The target is the DUF5348 domain-containing protein from an Alicyclobacillaceae bacterium.

Target sequence: MRTGNLRYDVQTSHWVFENQKEGCHSGEALEFKIGNRYVYGRLEFKTDWYVIFSDARFFLMPEWVYPVRIV

Starting antibody Fv, numbered sequentially along each chain: VH: EVQLVESGGGLVQPGGSLRLSCVASGFTFDDNLMNWVRQAPGKGLEWLSYIVSSDSTTYYADSVKGRFTISRDNAKNSMYLQMNSLRAEDTAVYYCVRGEFELDEDGIDLIFDSWGQGTLVTVSS VL: DIVMTQSPLSLPVTPGEPASISCRSSQSLLYHDYNFLDWYLQKPGQSPQLLIYLVSNRASGVPDRFSGSGSGTDFTLKISRVEAEDVGVYYCMQSYRGRTFGQGTRLEIK

A model of the two together, with the target as the first chain:
């Protein structure tokens, strides 16, 4: 398990974990730090990027940096 | 319980320097974005800076950019604010503030959920 | 920078009566379906504390006499029945681009 930052790369229009060369794909799963917990979420793109927690979608702010965890 | 304890405030002359510290406990410090917010005596709140957890990415308000430097040492559960070229208008209580992500029905917000007691910095001749 | 303007700056209130605080932003805070506007309360001698986030969501432990509303550039905090413990300075804060607090509204018992 690796913790790190998820950032939006404007040039590729993808969210990138840490310094990885390739951005995340639509459908990719990772855990977001919400409160004192890491919450399982699925990253999705339709007309804009959002994360699905349980049955709800939450649009991501491109200028924000999200602490996440990958398996 | 979450605790944030600031230290390092005091009296300093204009043009001087001061380093503030914040020691955190009661949570996994490495996982949170941390902030400095100040309040001049009898005045409102002003956000100054924040620092991201793992790669030390930083952001500064224009009022302090180039003069103040935020840093953190995750091994010591500590955040710092190095203040240089101090001016009278920097006189304030300085708060260490934890940023936390929170949800509502369909939004994610980054809130300031925990605040320290503050440390007073007085810049005076 | 997004400028946050509060009104009134001083709000004397008789206990038991309602209070209303206005907050206006220089730019829209709307992103998709929600607005990045939070409210903080600083009671006398204390550090600020979160009161309401994303316009209308009460933080844990905040009584239901506090409510928030608004969208875009105009936001309102309401207290349905002011109690003595509500004395303090109320700040709105935008988190859409950077973070900017309003000037504060000092609520006092008259």
């Amino acid at each position: 398990m690796r913790t790190g930052n998820l950032r939006y790369d404007v040039q590729t229009s993808h969210w990138v974990f840490e310094n990885q060369k390739e951005g995340c794909h639509s459908g990719e799963a990772l855990e977001f730090k919400i409160g004192n917990r890491y919450v399982y979420g699925r990253l999705e793109f339709k007309t804009d990027w959002y994360v699905i927690f349980s049955d709800a979608r939450f649009f991501l702010m491109p200028e924000w940096v999200y602490p996440v965890r990958i398996v | 319980e979450v605790q944030l304890v600031e230290s390092g405030g005091g009296l300093v002359q204009p043009g001087g320097s001061l380093r503030l510290s914040c020691v955190a406990s009661g949570f996994t410090f490495d996982d949170n974005l941390m902030n400095w917010v100040r309040q001049a005596p009898g005045k409102g709140l002003e956000w100054l800076s924040y620092i991201v957890s793992s790669d030390s990415t930083t952001y500064y308000a224009d009022s302090v950019k180039g003069r103040f430097t935020i840093s953190r040492d995750n091994a010591k559960n500590s955040m710092y604010l190095q203040m240089n070229s101090l001016r009278a208008e920097d006189t304030a209580v300085y708060y260490c503030v934890r940023g936390e992500f929170e949800l509502d029905e369909d939004g994610i917000d980054l809130i300031f959920d925990s605040w320290g007691q503050g440390t007073l910095v007085t810049v005076s001749s | 920078d997004i400028v946050m303007t509060q009104s009134p700056l001083s709000l004397p209130v008789t206990p038991g009566e309602p209070a209303s605080i206005s907050c206006r932003s220089s730019q829209s805070l709307l992103y998709h379906d929600y607005n990045f506007l939070d409210w903080y309360l600083q009671k006398p001698g204390q550090s600020p504390q979160l009161l309401i986030y994303l316009v209308s969501n009460r933080a844990s432990g905040v009584p239901d006499r506090f409510s928030g509303s608004g969208s875009g550039t105009d936001f309102t905090l309401k207290i349905s029945r002011v109690e003595a413990e509500d004395v303090g300075v109320y700040y709105c804060m935008q988190s859409y681009r950077g973070r900017t607090f309003g000037q504060g509204t000092r609520l006092e018992i008259k």

The structures and binding effects described here may be plausible, but all are computed predictions, not measurements.

## Step 1: VH E102F, L103I, D106N

These CDR-H3 changes together score far below the starting design, which remains the current lead. VH I103 keeps leucine's contacts with target I34, F53 and F58. VH F102 only grazes target I34, and VH N106 loses aspartate's faint contact with target R57 and F58. Farther off, VL Y31 and Y34 lose hydrogen bonds to the target backbone. The local differences seem too small to explain the drop.

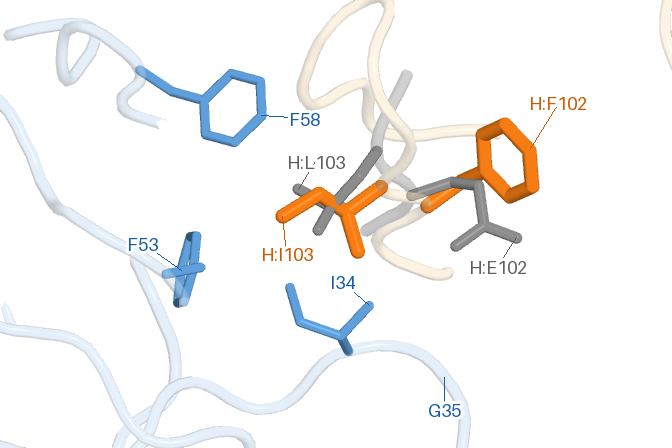
VH L103I and E102F beside target I34, G35, F53 and F58, with old side chains gray, new ones orange and target residues blue. Here and below, any dashes link polar atoms that lie close in one sampled model; the text goes by what most predictions agree on, which may be fewer bonds.

## Step 2: VL H32Y

VL H32Y, in CDR-L1, scores level with the current lead and is not kept. Like histidine, tyrosine hydrogen-bonds to target D48 and rests against F59. Either polar aromatic ring appears to serve here.

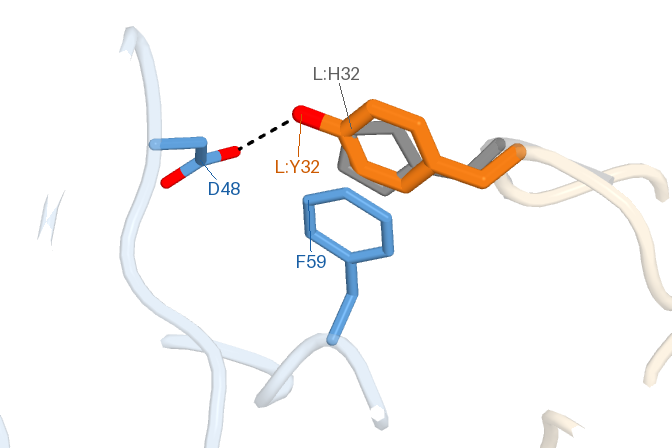
VL H32Y with target D48 and F59.

## Step 3: VH F101I, E105D; VL H32N

This combination underperforms the current lead in silico by a wide margin, and its placement on the target is unreliable. VH F101 had lain against target W64, Y66 and P67, VL H32 had engaged D48 and F59, and VH E105 was peripheral. Removing two interface rings is a plausible cause, though the new contacts cannot be read.

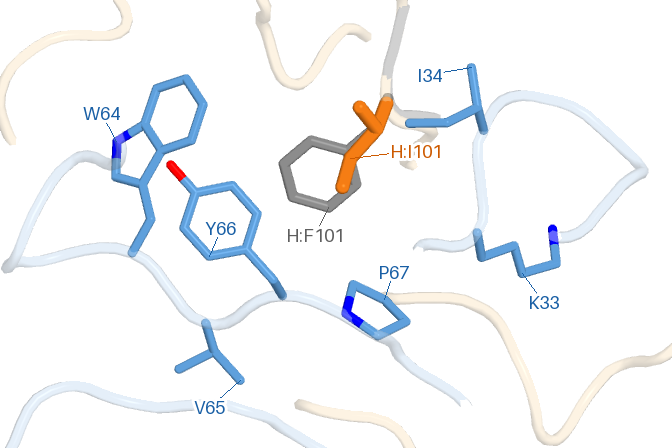
VH F101I with target K33, I34 and W64 through P67.

## Step 4: VH L103V, D104V; VL Y31I

The variant scores below the current lead. VH V103 retains the hydrophobic contacts of leucine, and VH 104 still only brushes target F58. VL Y31 had spanned target F59, L60 and M61 and hydrogen-bonded to the L60 backbone, whereas isoleucine, shorter and without a hydroxyl, reaches only F59. VL Y34 also loses its backbone bond. This thinner CDR-L1 contact may account for the decline.

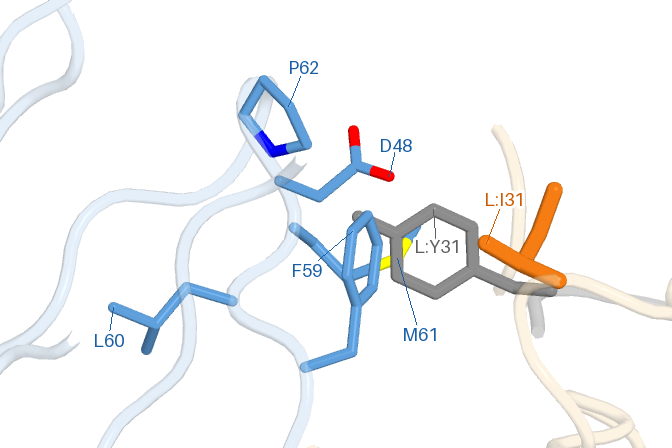
VL Y31I with target D48 and F59 through P62.

## Step 5: VH E100S; VL Y31R, F36H

Together these underperform the current lead in silico. Serine gives up the salt bridge from VH E100 to target K33, although VH D31 forms one instead. VL R31 trades the backbone bond to target L60 for a salt bridge with E63. VL H36 still meets target M61 and W64, but is more polar than these greasy partners probably favor. The new charge pairs apparently do not cover the losses.

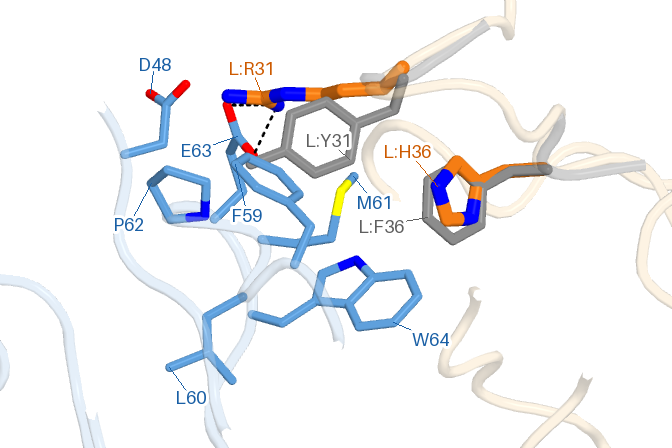
VL Y31R and F36H with target D48 and F59 through W64.

## Step 6: VH D104S

VH D104S alone outperforms the starting design in silico and becomes the current lead. Both residues merely skim target F58, so the effect is probably indirect. Nearby, VH I108 now reaches target F53, while VL Y31 loses some contact with F59 and L60. A small neutral residue may let CDR-H3 settle better on the target's hydrophobic strands.

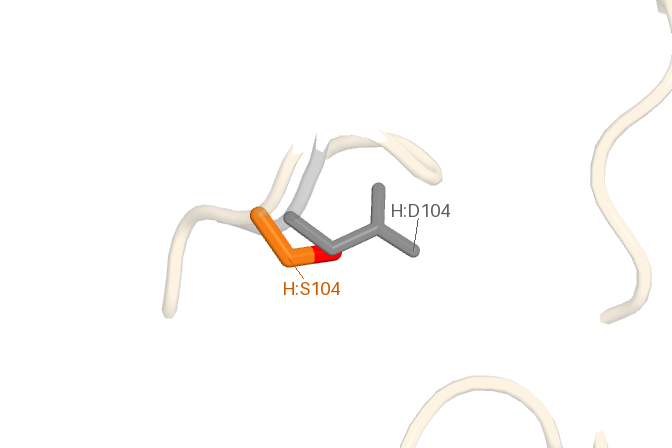
VH D104S, with no target residue close enough to be drawn.

## Step 7: VH S53N, E100K, F101L

This set scores below the current lead. VH N53 preserves the hydrogen bond to target N5. VH L101 keeps the backbone bond to target G35 and the contacts with W64, Y66 and P67, adding I34. VH K100, however, replaces the acidic partner of target K33 with another positive charge. That reversal is a reasonable suspect, even with VH D31 taking over the salt bridge, but it is not isolated.

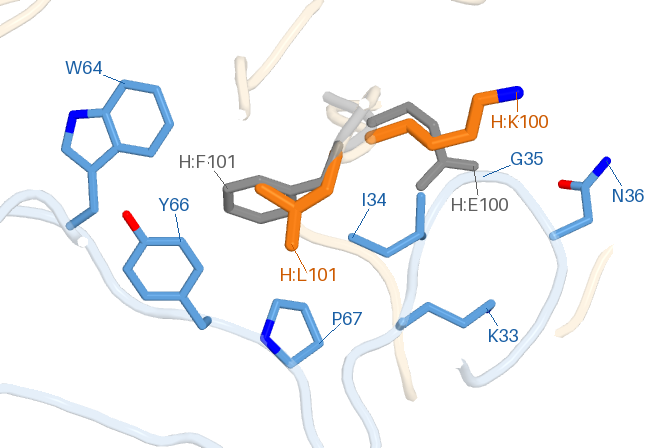
VH F101L and E100K with target K33 through N36, W64, Y66 and P67.

## Step 8: VH L103R

Putting arginine at VH 103 leaves the design on a par with the current lead, which stays. Its long aliphatic stem holds target I34 and F58, while its charged tip pairs with target D55. Contact with target F53 is lost, so the salt bridge may simply offset weaker packing.

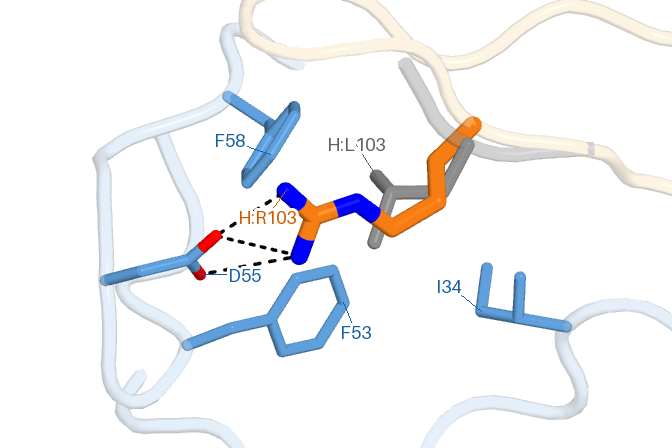
VH L103R with target I34, F53, D55 and F58.

## Step 9: VH D31Q, V52F, D109E

In silico, this variant underperforms the current lead. VH Q31 still touches target K33 but no longer hydrogen-bonds to Y38. VH F52 meets target V65, as valine did, and the longer VH E109 leans more firmly on W64. Lost polar contact, extra bulk or a carboxylate against tryptophan could each contribute.

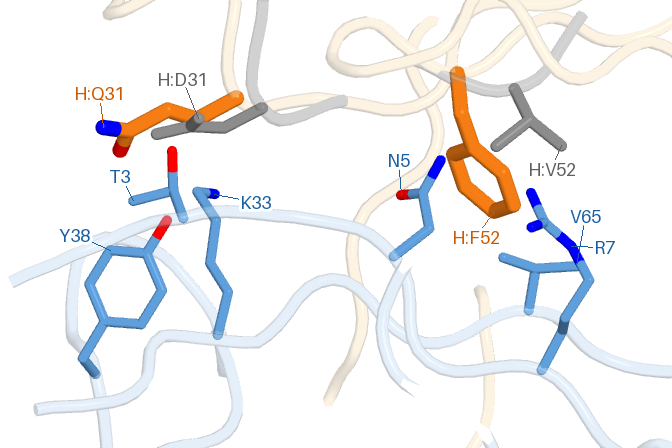
VH D31Q and V52F with target T3, N5, R7, K33, Y38 and V65.

## Step 10: VH N32I, G107L, I108Q

The result scores far below the current lead, with no dependable binding arrangement in the model. VH I108 had covered target F53 and F58, while VH N32 and G107 made only glancing contacts. Polar glutamine may suit that hydrophobic patch poorly, and replacing glycine may restrict the CDR-H3 backbone.

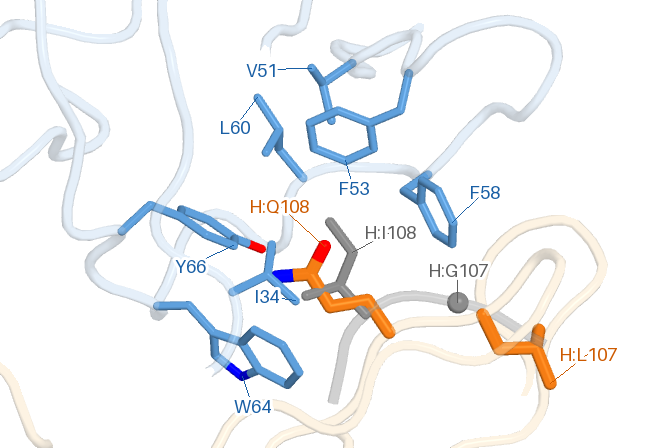
VH I108Q and G107L with target I34, V51, F53, F58, L60, W64 and Y66.

## Step 11: VH D55G, F101N; VL S95Y

These changes greatly underperform the current lead in silico, again leaving the docking uncertain. They remove the salt bridge from VH D55 to target R7, put a small amide where VH F101 met W64, Y66 and P67, and add bulk in CDR-L3 near target W64. As in step 3, losing the phenylalanine accompanies a large drop, but other changes share the suspicion.

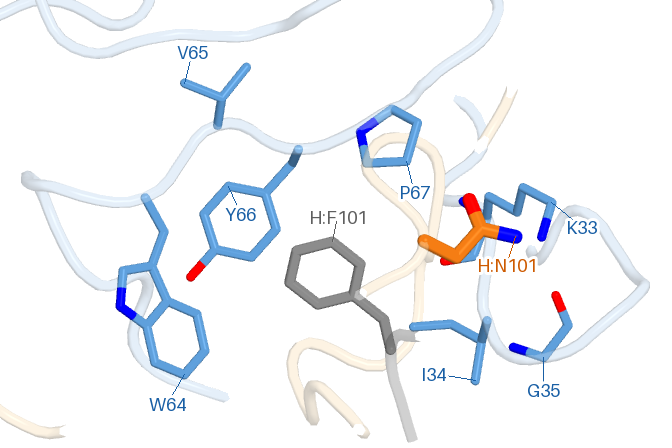
VH F101N, laid onto the earlier design's pose, with target K33 through G35 and W64 through P67.

## Step 12: VH L103I

On its own, VH L103I scores about the same as the current lead and is dropped. Isoleucine covers target I34, F53 and F58 just as leucine does. The position seems tolerant of different branching, making this change an unlikely sole cause of the fall in step 1.

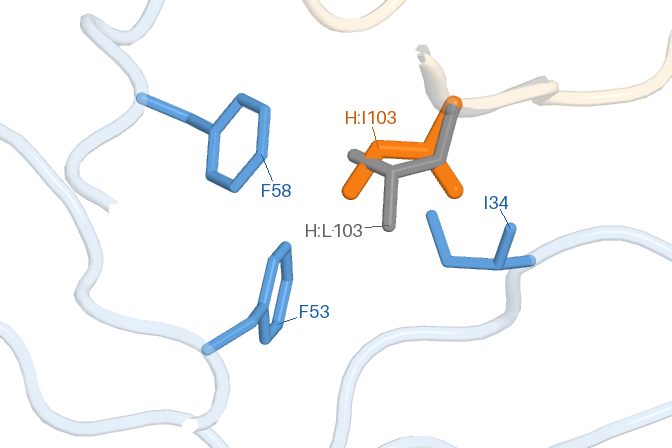
VH L103I with target I34, F53 and F58.

## Step 13: VH S54D, S56D; VL Y34Q

This trio scores above the current lead and replaces it. In CDR-H2, VH D54 loses serine's hydrogen bonds to target N5 and E18, while VH D56 has no lasting contact. VL Q34 exchanges tyrosine's packing against target F59 for a hydrogen bond to its backbone, and VH F101 gains target I34. Added negative charge near target R7 might help, but the contacts do not clearly explain the gain.

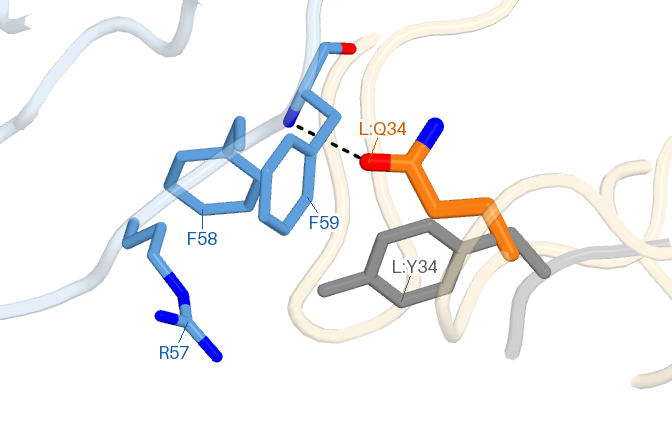
VL Y34Q with target R57, F58 and F59.

## Step 14: VH T58I, E102F, E105K

The variant ties with the current lead in silico and is not adopted. VH 58 stays clear of the target, and VH 102 and 105 only graze target I34 and F58, respectively, before and after. Such marginal positions seem to accept large shifts in chemistry. With E102F tolerated here, suspicion for step 1 moves toward VH D106N or that particular combination.

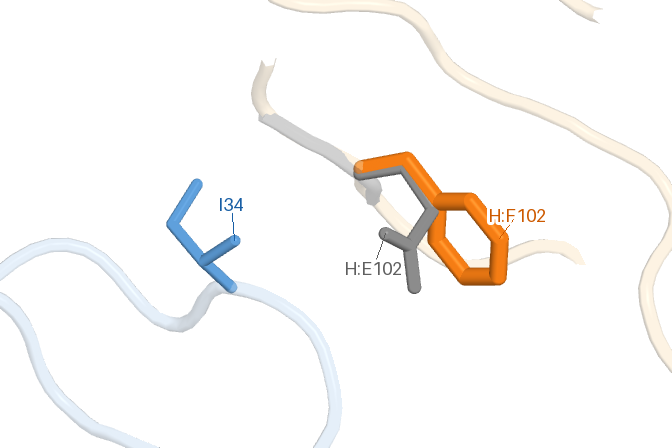
VH E102F beside target I34.

## Step 15: VH T58I, D109S; VL Q34M

These score neither above nor below the current lead, so it stands. VH I58 remains out of contact, and VH S109, like aspartate, just brushes target W64. VL M34 gives up the hydrogen bond to the target F59 backbone and lies against that residue instead. Polar and nonpolar contacts may be comparably useful there.

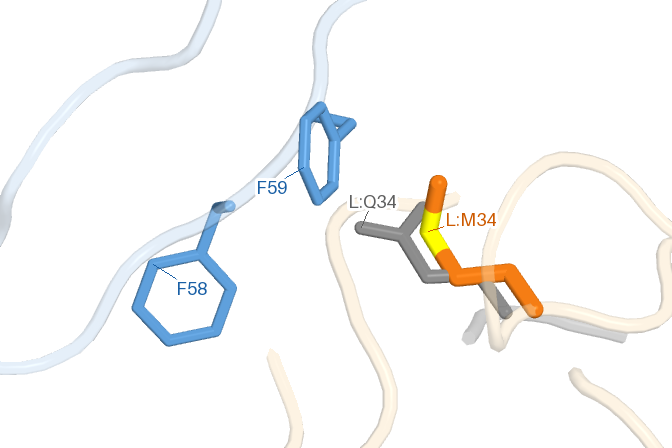
VL Q34M with target F58 and F59.

## Step 16: VH Y50F, L103I, I108Y

This design scores even with the current lead and is set aside. VH Y108 extends beyond target F53 and F58 to F32, I34, L60 and Y66, and hydrogen-bonds to the K33 backbone. VH I103 also meets target I34, while VH F101 loses it and VH F50 loses a faint contact with E63. There is evidently room for an aromatic ring, yet the broader contact brings no net predicted gain in this combination.

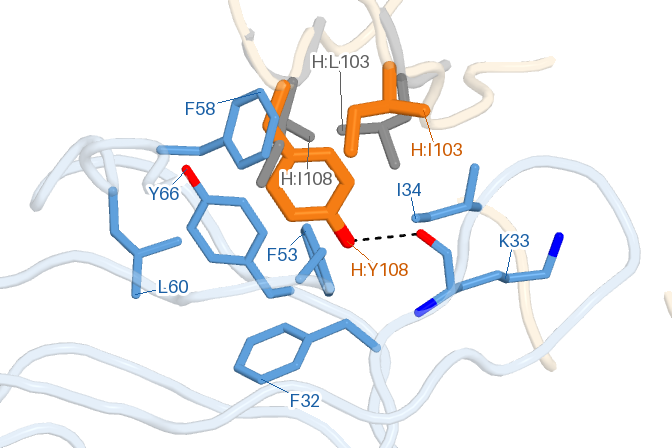
VH I108Y and L103I with target F32, K33, I34, F53, F58, L60 and Y66.

## Step 17: VL Y96F

VL Y96F, in CDR-L3, matches the current lead in silico and is not carried forward. Both rings sit against target M61, suggesting that the hydroxyl contributes little.

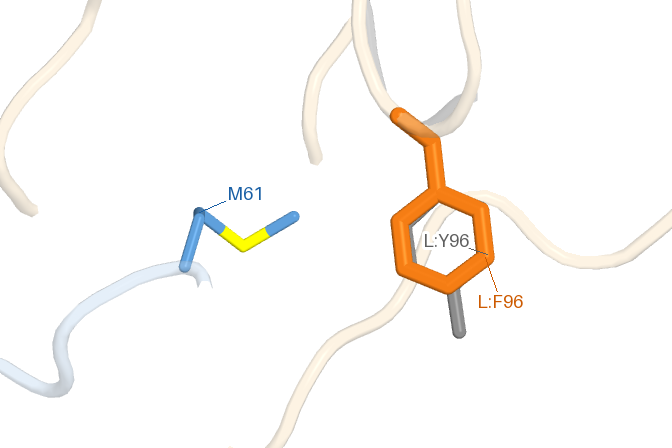
VL Y96F beside target M61.

## Step 18: VH L33H, V52A, L110Y

The combination outperforms the current lead in silico and takes its place. In CDR-H1, VH L33 had no persistent contact, but histidine lies against target V65 and hydrogen-bonds to its backbone. The smaller VH A52 withdraws from V65, which VH T57 now touches too. VH Y110 keeps leucine's contact with target W64 using an aromatic ring. Alanine may make room for histidine, though no change can be credited separately.

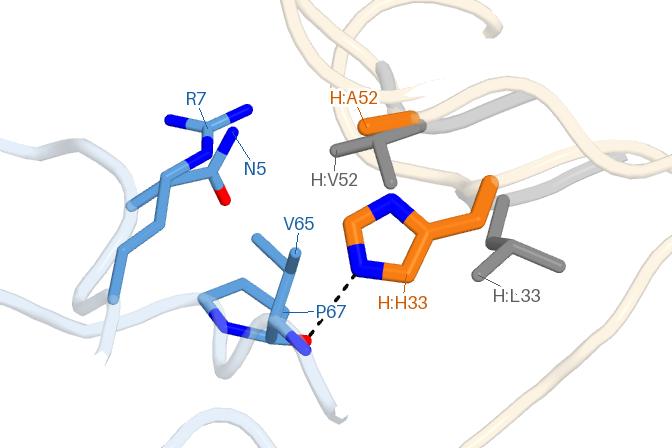
VH L33H and V52A with target N5, R7, V65 and P67.

## What the predictions favor

The best design comes from step 18 and scores far above the start, with a confidently modelled interface. It carries VH L33H, V52A, S54D, S56D, D104S and L110Y, plus VL Y34Q.

Final sequence: VH: EVQLVESGGGLVQPGGSLRLSCVASGFTFDDNHMNWVRQAPGKGLEWLSYIASDDDTTYYADSVKGRFTISRDNAKNSMYLQMNSLRAEDTAVYYCVRGEFELSEDGIDYIFDSWGQGTLVTVSS VL: DIVMTQSPLSLPVTPGEPASISCRSSQSLLYHDQNFLDWYLQKPGQSPQLLIYLVSNRASGVPDRFSGSGSGTDFTLKISRVEAEDVGVYYCMQSYRGRTFGQGTRLEIK

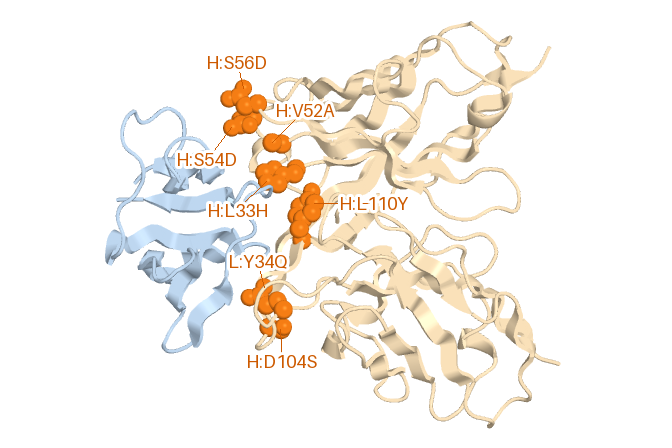
The final complex, with the target pale blue, the binder pale orange and side chains that differ from the start as orange spheres.

The predictions favor hydrophobic coverage from CDR-H3. VH F101 lies against target I34, W64, Y66 and P67 while bonding backbone to backbone with G35. VH 103 and 108 cover the strands bearing target F53 and F58, and both tolerate some variety if substantial nonpolar surface remains. Neutral serine is preferred to aspartate at VH 104.

The target loop from L60 to V65 suits rings: VL Y31, F36 and Y96 around M61, VH Y110 against W64, and VH H33 at V65, with a small residue at VH 52. Polar groups complete the interface. VL Y31 and H32 hydrogen-bond to target D48, VH E100 pairs with K33, and acidic CDR-H2 faces R7, with VH D54 forming the final salt bridge despite nearby target E18.

The predictions argue against replacing VH F101 or VL Y31, removing the acid at VH 100, or combining a bulky VH 107 with a polar VH 108, although all this evidence comes from grouped changes. Extra contacts or salt bridges alone do not ensure stronger predicted binding.